The binder covered a patch on a DUF1805 domain-containing protein where a short, acidic helix runs into a loop of glycines and hydrophobic residues. It was a nanobody, numbered here sequentially along its chain rather than by an antibody scheme.

Target sequence: MIEMKPLMLDGHQVTAISVQLPKTSLLMVTTEKGYIMCGALDVGLLNERLASRGIIAGRALGVRTIDQLLEAPLESVTFAAEEMGIVPGMRGKDAILAML

Starting nanobody: EVQLVESGGGLVQPGGSLRLSCAASGGTSGYRISGWFRQAPGKEREFVAAINLRNGNAAYADSVKGRFTISADNSKNTAYLQMNSLKPEDTAVYYCAKRRKINEFDWGQGTLVTVSS

Modelled complex:
């Protein structure tokens, strides 16, 4: 149901999390500074109502596995992620590495 | 009204260097990000590099890290991509992209880079 495992990207350890729910899966990869997530992430909420939190995040649509999340281009990112040079169109893994 | 014009593409041998430029004109104030994407024949357009114009923070695709450097000169509304140690797999049409609003890019027409013996 819930899988949490360490993942090595370019010599850095990050955390991959997969939650299997009824009729859907929640997928994310997280670092100490920020994270990427599947389409369940409400990037608009993070940029509007929660903007003061400075959350560094991005989402990718249409992904069903952690490997797909890492390879997929991000559909949208938070303002705080843009401060690090992270933009839509980056692969999830490249965005994670830019957060470190 | 806004025009993004790329320049600096061409034919170069493996191991060579090129410097791409992207000039913006018209209503260009308010750009927050400048970036480069590329598209090789038969492949999807892929991210290369981006720079935050306010603070200079940059991010790179893994395939170009250590070889490409993105920079910007805000006084000239121009972004640059210095491409060193070029490889045949870098052959692509390179597109300048700039954004003022989250989730929206303005795009240039592209400049061809060919890396071949």
């Amino acid at each position: 149901m819930i899988e949490m495992k360490p993942l090595m990207l370019d010599g850095h350890q990050v955390t991959a999390i997969s939650v299997q729910l009824p009729k859907t899966s929640l997928l994310m990869v997280t670092t100490e500074k920020g994270y990427i997530m599947c389409g369940a992430l409400d990037v608009g909420l993070l940029n509007e109502r929660l903007a003061s939190r400075g959350i560094i995040a991005g989402r990718a649509l249409g992904v069903r596995t952690i490997d797909q999340l890492l390879e997929a281009p991000l559909e949208s990112v938070t303002f705080a992620a843009e401060e690090m040079g992270i933009v839509p169109g980056m692969r999830g893994k490249d965005a994670i590495l830019a957060m470190l | 009204e806004v025009q993004l014009v790329e320049s600096g593409g061409g034919l170069v041998q493996p191991g060579g260097s090129l410097r791409l430029s992207c000039a913006a004109s018209g209503g260009t104030s308010g750009y927050r990000i400048s970036g480069w994407f590329r598209q090789a024949p038969g492949k999807e357009r892929e991210f290369v590099a981006a720079i935050n114009l306010r603070n200079g923070n940059a991010a790179y695709a893994d395939s170009v890290k250590g070889r490409f450097t993105i920079s910007a000169d805000n006084s000239k509304n121009t972004a640059y991509l210095q491409m060193n140690s070029l490889k045949p797999e870098d052959t692509a049409v390179y597109y300048c992209a700039k954004r003022r609003k989250i989730n929206e890019f303005d795009w240039g027409q592209g400049t061809l880079v060919t890396v071949s013996s």

The target's helix carried Phe79, Glu82, Glu83 and Met84, and its loop Gly85, Val87, Pro88, Gly89 and Met90. The nanobody met the helix mainly with its CDR loops, while framework Phe37 and Phe47 lay against the target's loop. All structures and binding effects here were predicted by computer, and none was measured. Each step altered the working design, meaning the best so far, and only improvements were carried forward.

## Step 1: N103D

N103D was a probable improvement against the target. Neither side chain at this CDR3 position made a stable contact. Elsewhere, the binder's Lys101 settled against target Phe79, and its Arg32 lost a salt bridge to Glu82. Any benefit was presumably indirect. Asp103 entered the working design.

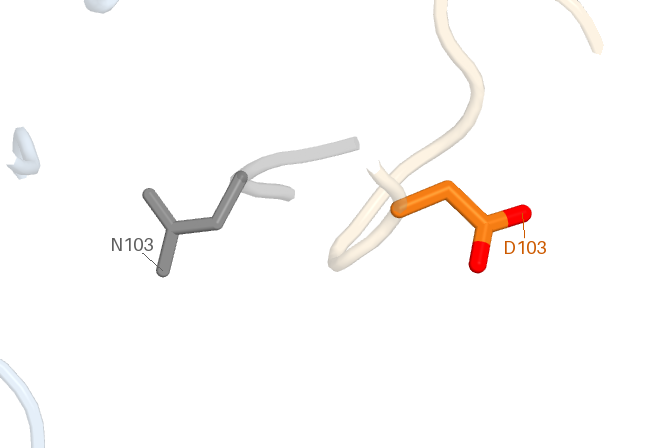
N103D, with the old binder laid onto the new pose and the old side chain gray, the new orange, and no target residue (otherwise blue) near enough to draw. The close-ups each come from a single predicted structure, whose polar contacts are dashed; a bond that most other predictions lack is treated as absent in the text.

## Step 2: I33L

Following I33L, the target was predicted to be bound far less well than by the working design. In CDR1, Ile33 had rested on target Val87, and leucine reached both Val87 and Glu82. The binder's Glu46 gained a salt bridge to Arg91, while its Ala59 left Gly85 and its Lys101 left Phe79. These scattered changes suggested a shifted pose, without clearly explaining the loss.

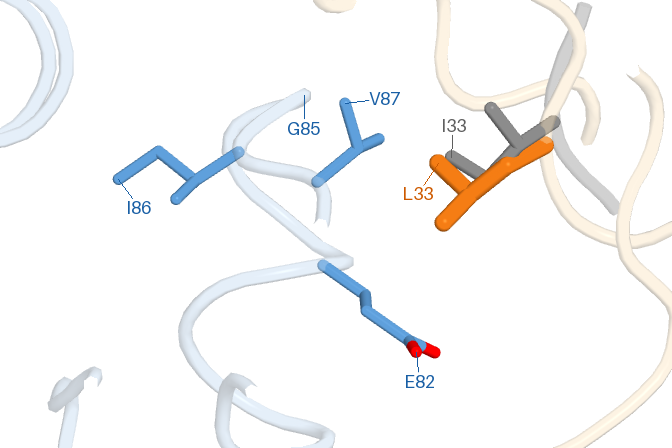
I33L beside target Glu82, Gly85, Ile86 and Val87.

## Step 3: N57F

For the N57F variant, binding probably deteriorated sharply. Asn57 in CDR2 had hydrogen-bonded to the backbone of target Glu83 and leaned on Met84. Phenylalanine kept only the Met84 contact. A large ring may have been hard to accommodate so close to the end of the helix.

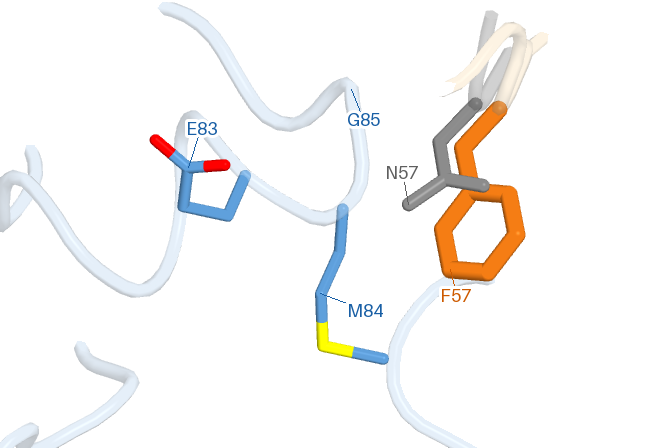
N57F with target Glu83, Met84 and Gly85.

## Step 4: S34V+R54G

Variant S34V+R54G showed a large loss in predicted affinity. Ser34 in CDR1 had made no lasting target contact, whereas Arg54 in CDR2 had formed a salt bridge with target Glu83. The variant could not be placed reliably on the target, and the two mutations' effects could not be separated.

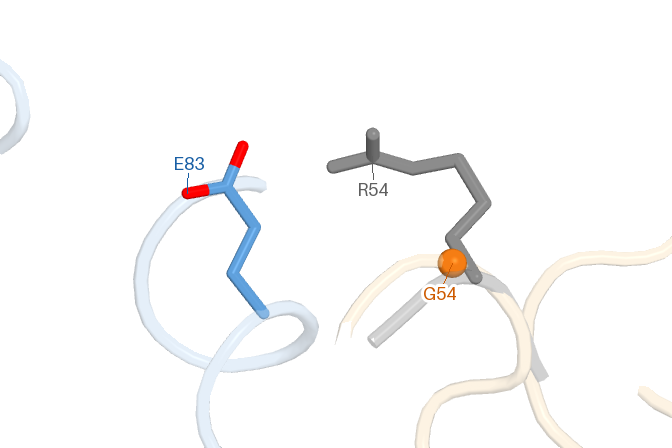
R54G near target Glu83.

## Step 5: F105L

With F105L, computed affinity worsened greatly. Phe105 in CDR3 had lain against target Val87, and with leucine no dependable binding pose emerged. Leucine is also hydrophobic, so the size or flat face of the ring appeared to matter.

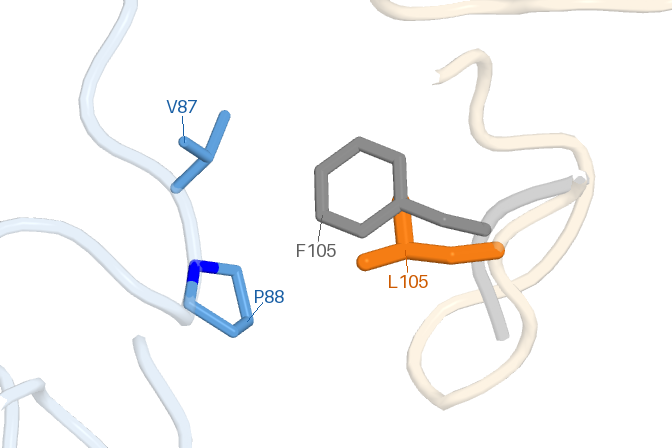
F105L next to target Val87 and Pro88.

## Step 6: N57Q

N57Q probably impaired binding severely. Glutamine still touched target Met84 but lost the hydrogen bond to the Glu83 backbone. It carries the same amide as asparagine on a chain one carbon longer, so, as with phenylalanine, the likely difficulty was too much side chain for the space.

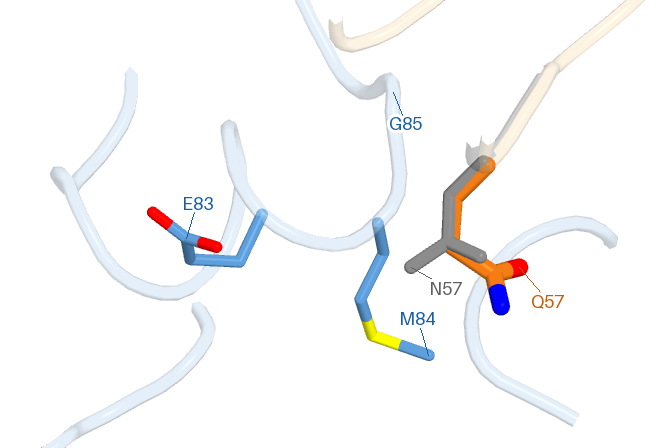
N57Q alongside target Glu83, Met84 and Gly85.

## Step 7: R99K

R99K was a likely gain against the target. Arg99 in CDR3 had paired with target Glu82 and also touched Pro88. Lysine kept the salt bridge and gave up the proline contact. Its slimmer tip may have supplied the positive charge with less crowding. Lys99 was carried forward.

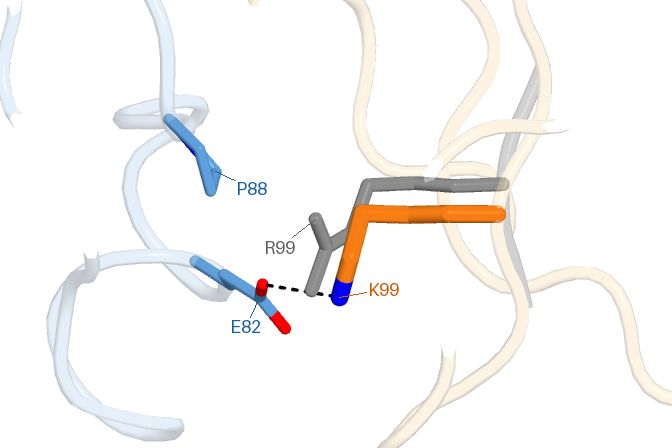
R99K with target Glu82 and Pro88.

## Step 8: I33S+N57G

After I33S+N57G, the target was expected to be held far more weakly. Ile33 by now touched both target Glu82 and Val87, while Asn57 engaged Glu83 and Met84. Shrinking both left no credible pose. Serine offers little hydrophobic cover for a valine, but this step alone could not assign the loss.

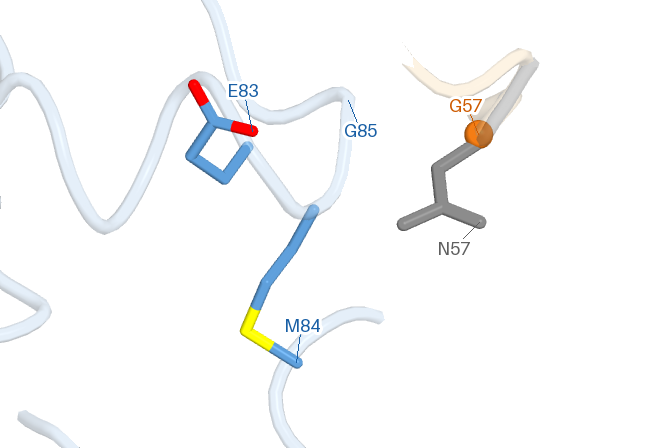
N57G, with the variant laid onto the earlier design's pose, beside target Glu83, Met84 and Gly85.

## Step 9: N52D+I102P

For N52D+I102P, binding probably fell steeply. Asn52 in CDR2 had hydrogen-bonded to the backbone of target Glu82, and Ile102 in CDR3 had only grazed Phe79. The variant's position on the target was uncertain. Aspartate cannot donate that bond and brings negative charge toward two glutamates, while proline restricts the backbone, so either could have been responsible.

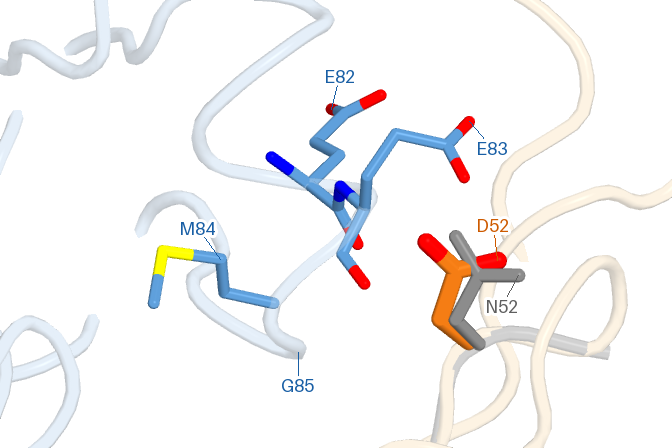
N52D, with the variant laid onto the earlier design's pose, near target Glu82, Glu83, Met84 and Gly85.

## Step 10: F105N

Variant F105N suffered a large drop in modelled affinity. Phe105 had covered target Val87 and Pro88, whereas asparagine held no consistent contact. The binder's Arg32 regained its bridge to Glu82, but Lys101 came off Phe79. A small polar group was evidently a poor substitute for the ring on this nonpolar surface.

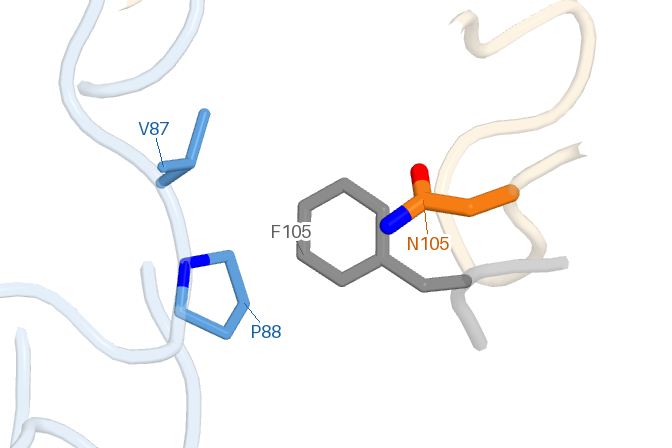
F105N facing target Val87 and Pro88.

## Step 11: N57G

With N57G, predicted affinity was about maintained. Glycine lost the backbone hydrogen bond and merely brushed target Glu83, Met84 and Gly85. The binder's Asn52 gained contact with Glu83, while Asn55 lost a hydrogen bond to it. Asn57's bond therefore seemed dispensable, supporting bulk as the trouble in steps 3 and 6. The result also implicated I33S in step 8, alone or in combination. Asn57 stayed.

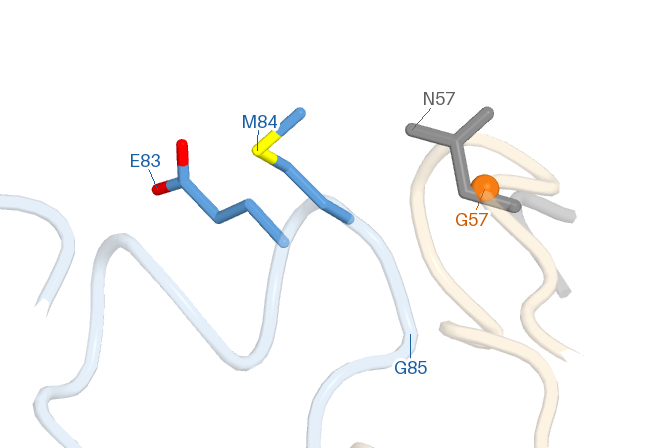
N57G by target Glu83, Met84 and Gly85.

## Step 12: F105R

F105R probably weakened binding greatly. Arginine touched target Pro88 and hydrogen-bonded to its backbone, but gave up the phenylalanine's contact with Val87. The binder's Asn52 also picked up Glu83. The new hydrogen bond apparently could not make up for losing an aromatic face against the valine.

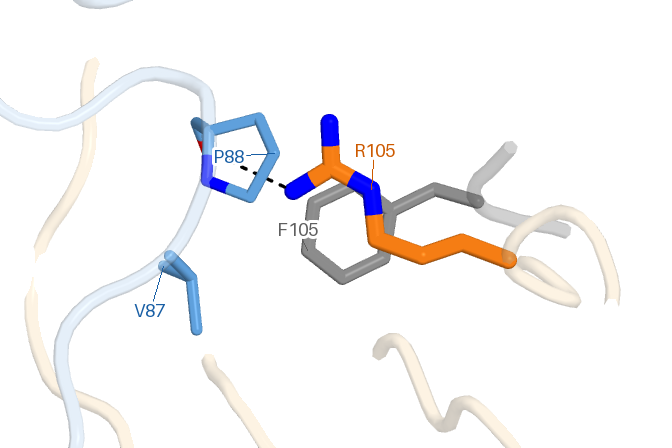
F105R with target Val87 and Pro88.

## Step 13: I33L+R54P

I33L+R54P was a probable improvement. Leucine touched target Glu82 and Val87, just as isoleucine did. Arg54 no longer had a persistent contact in the working design, and proline made none, though nearby Asn52 gained contact with Glu83. Proline may have stiffened CDR2 helpfully, but it was never tried alone. I33L had fared badly in step 2, before Lys99 or Pro54 was present, so its effect seemed to depend on context. Both mutations were kept.

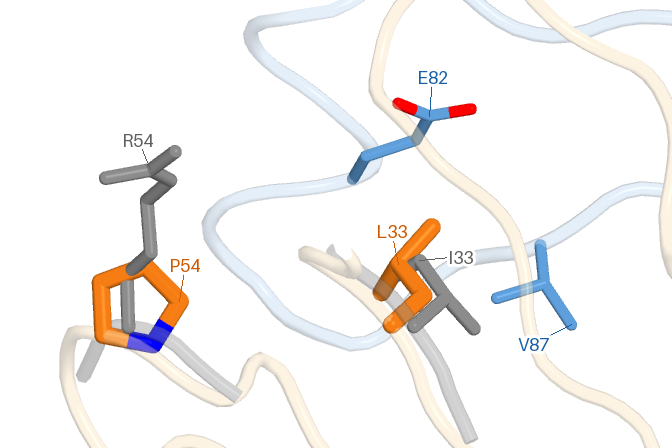
I33L+R54P, with target Glu82 and Val87.

## Step 14: L33R

Following L33R, the target was predicted to be bound far worse than by the working design. Leu33 had sat against target Glu82 and Val87, and arginine yielded no trustworthy pose. Although a glutamate lay nearby, a long charged side chain probably did not suit a spot that also had to cover the valine.

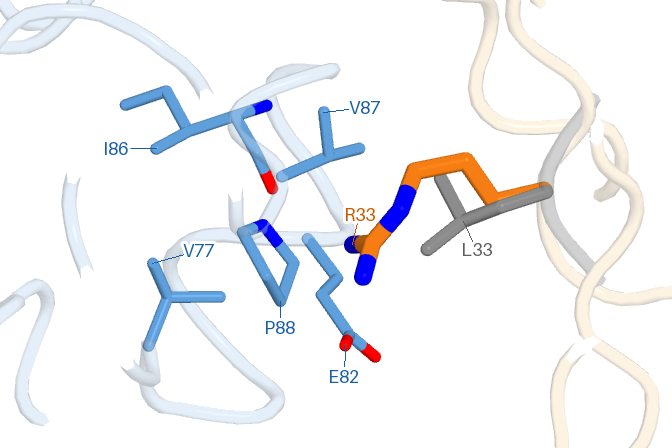
L33R, with the variant laid onto the earlier design's pose, among target Val77, Glu82, Ile86, Val87 and Pro88.

## Step 15: D103N

For the D103N variant, binding probably persisted about unchanged. This reversed step 1, and again neither residue held a target contact. The earlier advantage of aspartate was no longer apparent, for reasons the contacts did not reveal. Asp103 remained.

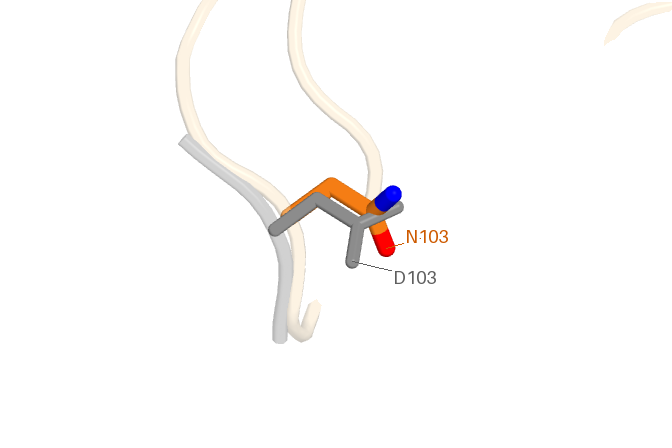
D103N, with no target residue close enough to draw.

## Step 16: I102V+D103N

Variant I102V+D103N showed essentially no change in computed affinity. Valine rested on target Phe79, which isoleucine had only skimmed, and position 103 stayed out of contact. Since D103N alone had been neutral, the closer touch on Phe79 seemed to add little. Neither mutation was adopted.

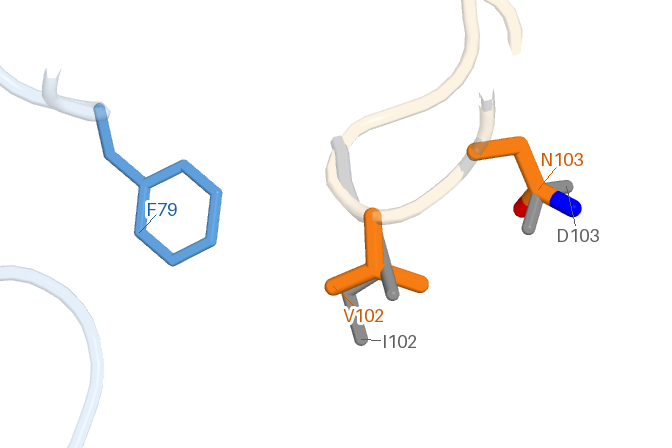
I102V+D103N, with target Phe79.

## Step 17: A50N+N57A

With A50N+N57A, expected affinity worsened greatly. At position 50 in CDR2, asparagine kept alanine's contact with target Val87 and added a hydrogen bond to the Gly85 backbone. Ala57 still touched Met84 but lost the bond to Glu83, and the binder's Ile102 settled on Phe79. Glycine had been tolerated at 57, which cast suspicion on a larger, polar residue beside Val87, but neither mutation was isolated.

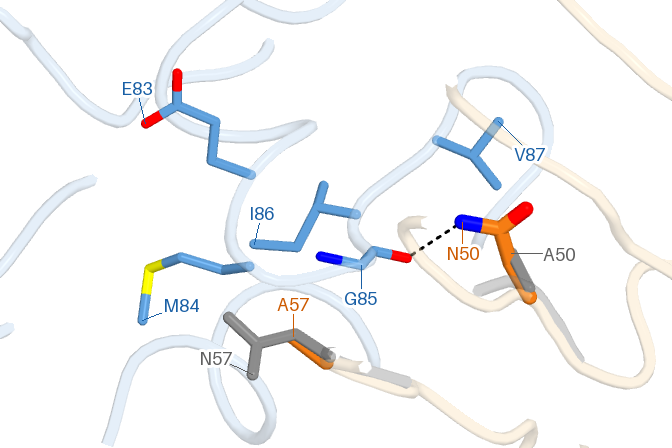
A50N+N57A along target Glu83, Met84, Gly85, Ile86 and Val87.

## Step 18: K99R

K99R probably impaired binding heavily. Arginine kept the salt bridge to target Glu82 and restored the contact with Pro88. This agreed with step 7: lysine was preferred in both backgrounds, perhaps because arginine's broader tip crowded the proline.

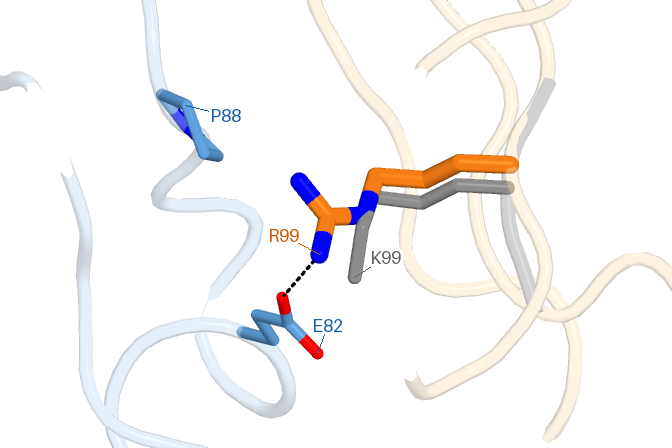
K99R beside target Glu82 and Pro88.

## Step 19: R32T

R32T probably made little difference against the target. Arg32 in CDR1 had by then been bridging to target Glu83, and threonine made no regular contact. The binder's Ala59 also slipped off Met90. A salt bridge that had come, gone and changed partners seemed to contribute little. Arg32 was retained.

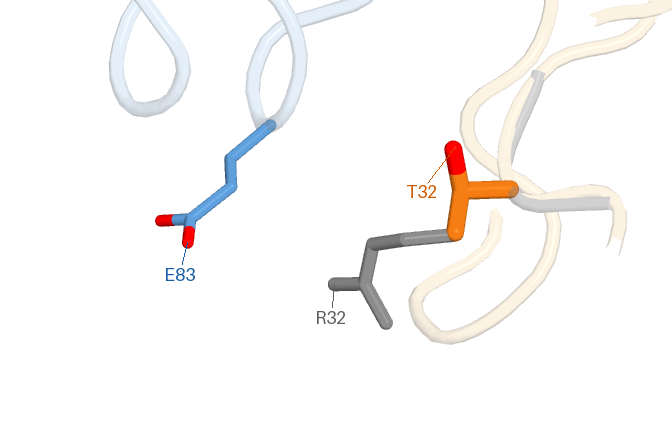
R32T near target Glu83.

## What this target wants

The best design overall came from step 13 and carried I33L+R54P+R99K+N103D. It was predicted to bind far better than the starting nanobody, with a confidently modelled interface.

Final nanobody: EVQLVESGGGLVQPGGSLRLSCAASGGTSGYRLSGWFRQAPGKEREFVAAINLPNGNAAYADSVKGRFTISADNSKNTAYLQMNSLKPEDTAVYYCAKKRKIDEFDWGQGTLVTVSS

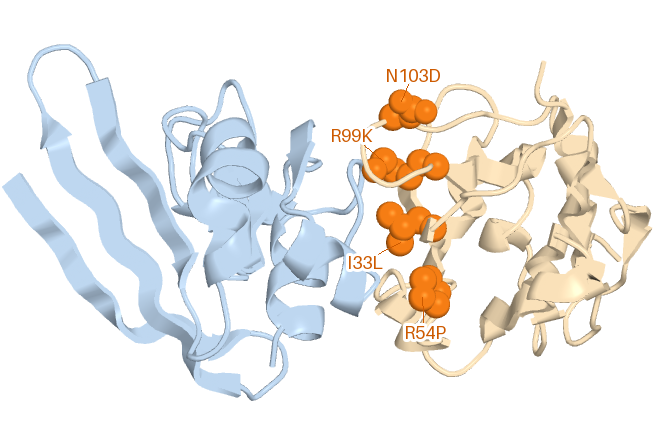
The whole final complex, with the target pale blue, the binder pale orange and the side chains that differ from the start as orange spheres.

The predictions favored hydrophobic cover for target Val87, supplied by the binder's Leu33, Phe47, Ala50 and Phe105. Position 105 did best with its aromatic ring, as leucine, asparagine and arginine all lost heavily. Position 33 suited isoleucine or, in the right context, leucine. Binder Phe37, Phe47 and Ala59 extended the cover over target Gly85, Gly89 and Met90, but were never varied.

At the acidic helix, the predictions favored lysine over arginine at binder position 99, paired with target Glu82. Small neutral amides at 52, 55 and 57 hydrogen-bonded to the backbone of Glu82 and Glu83, although 57 also accepted glycine. Proline at 54 was favored as part of a pair with Leu33. Positions 32, 102 and 103 tolerated the modest substitutions threonine, valine and asparagine.

The models argued against bulk at 57, arginine at 33 and losing the ring at 105. Ser33, Asn50 and Asp52 were suspect, though seen only in double mutants. Throughout, close fit around Val87 and the end of the helix appeared to matter more to predicted binding than adding contacts.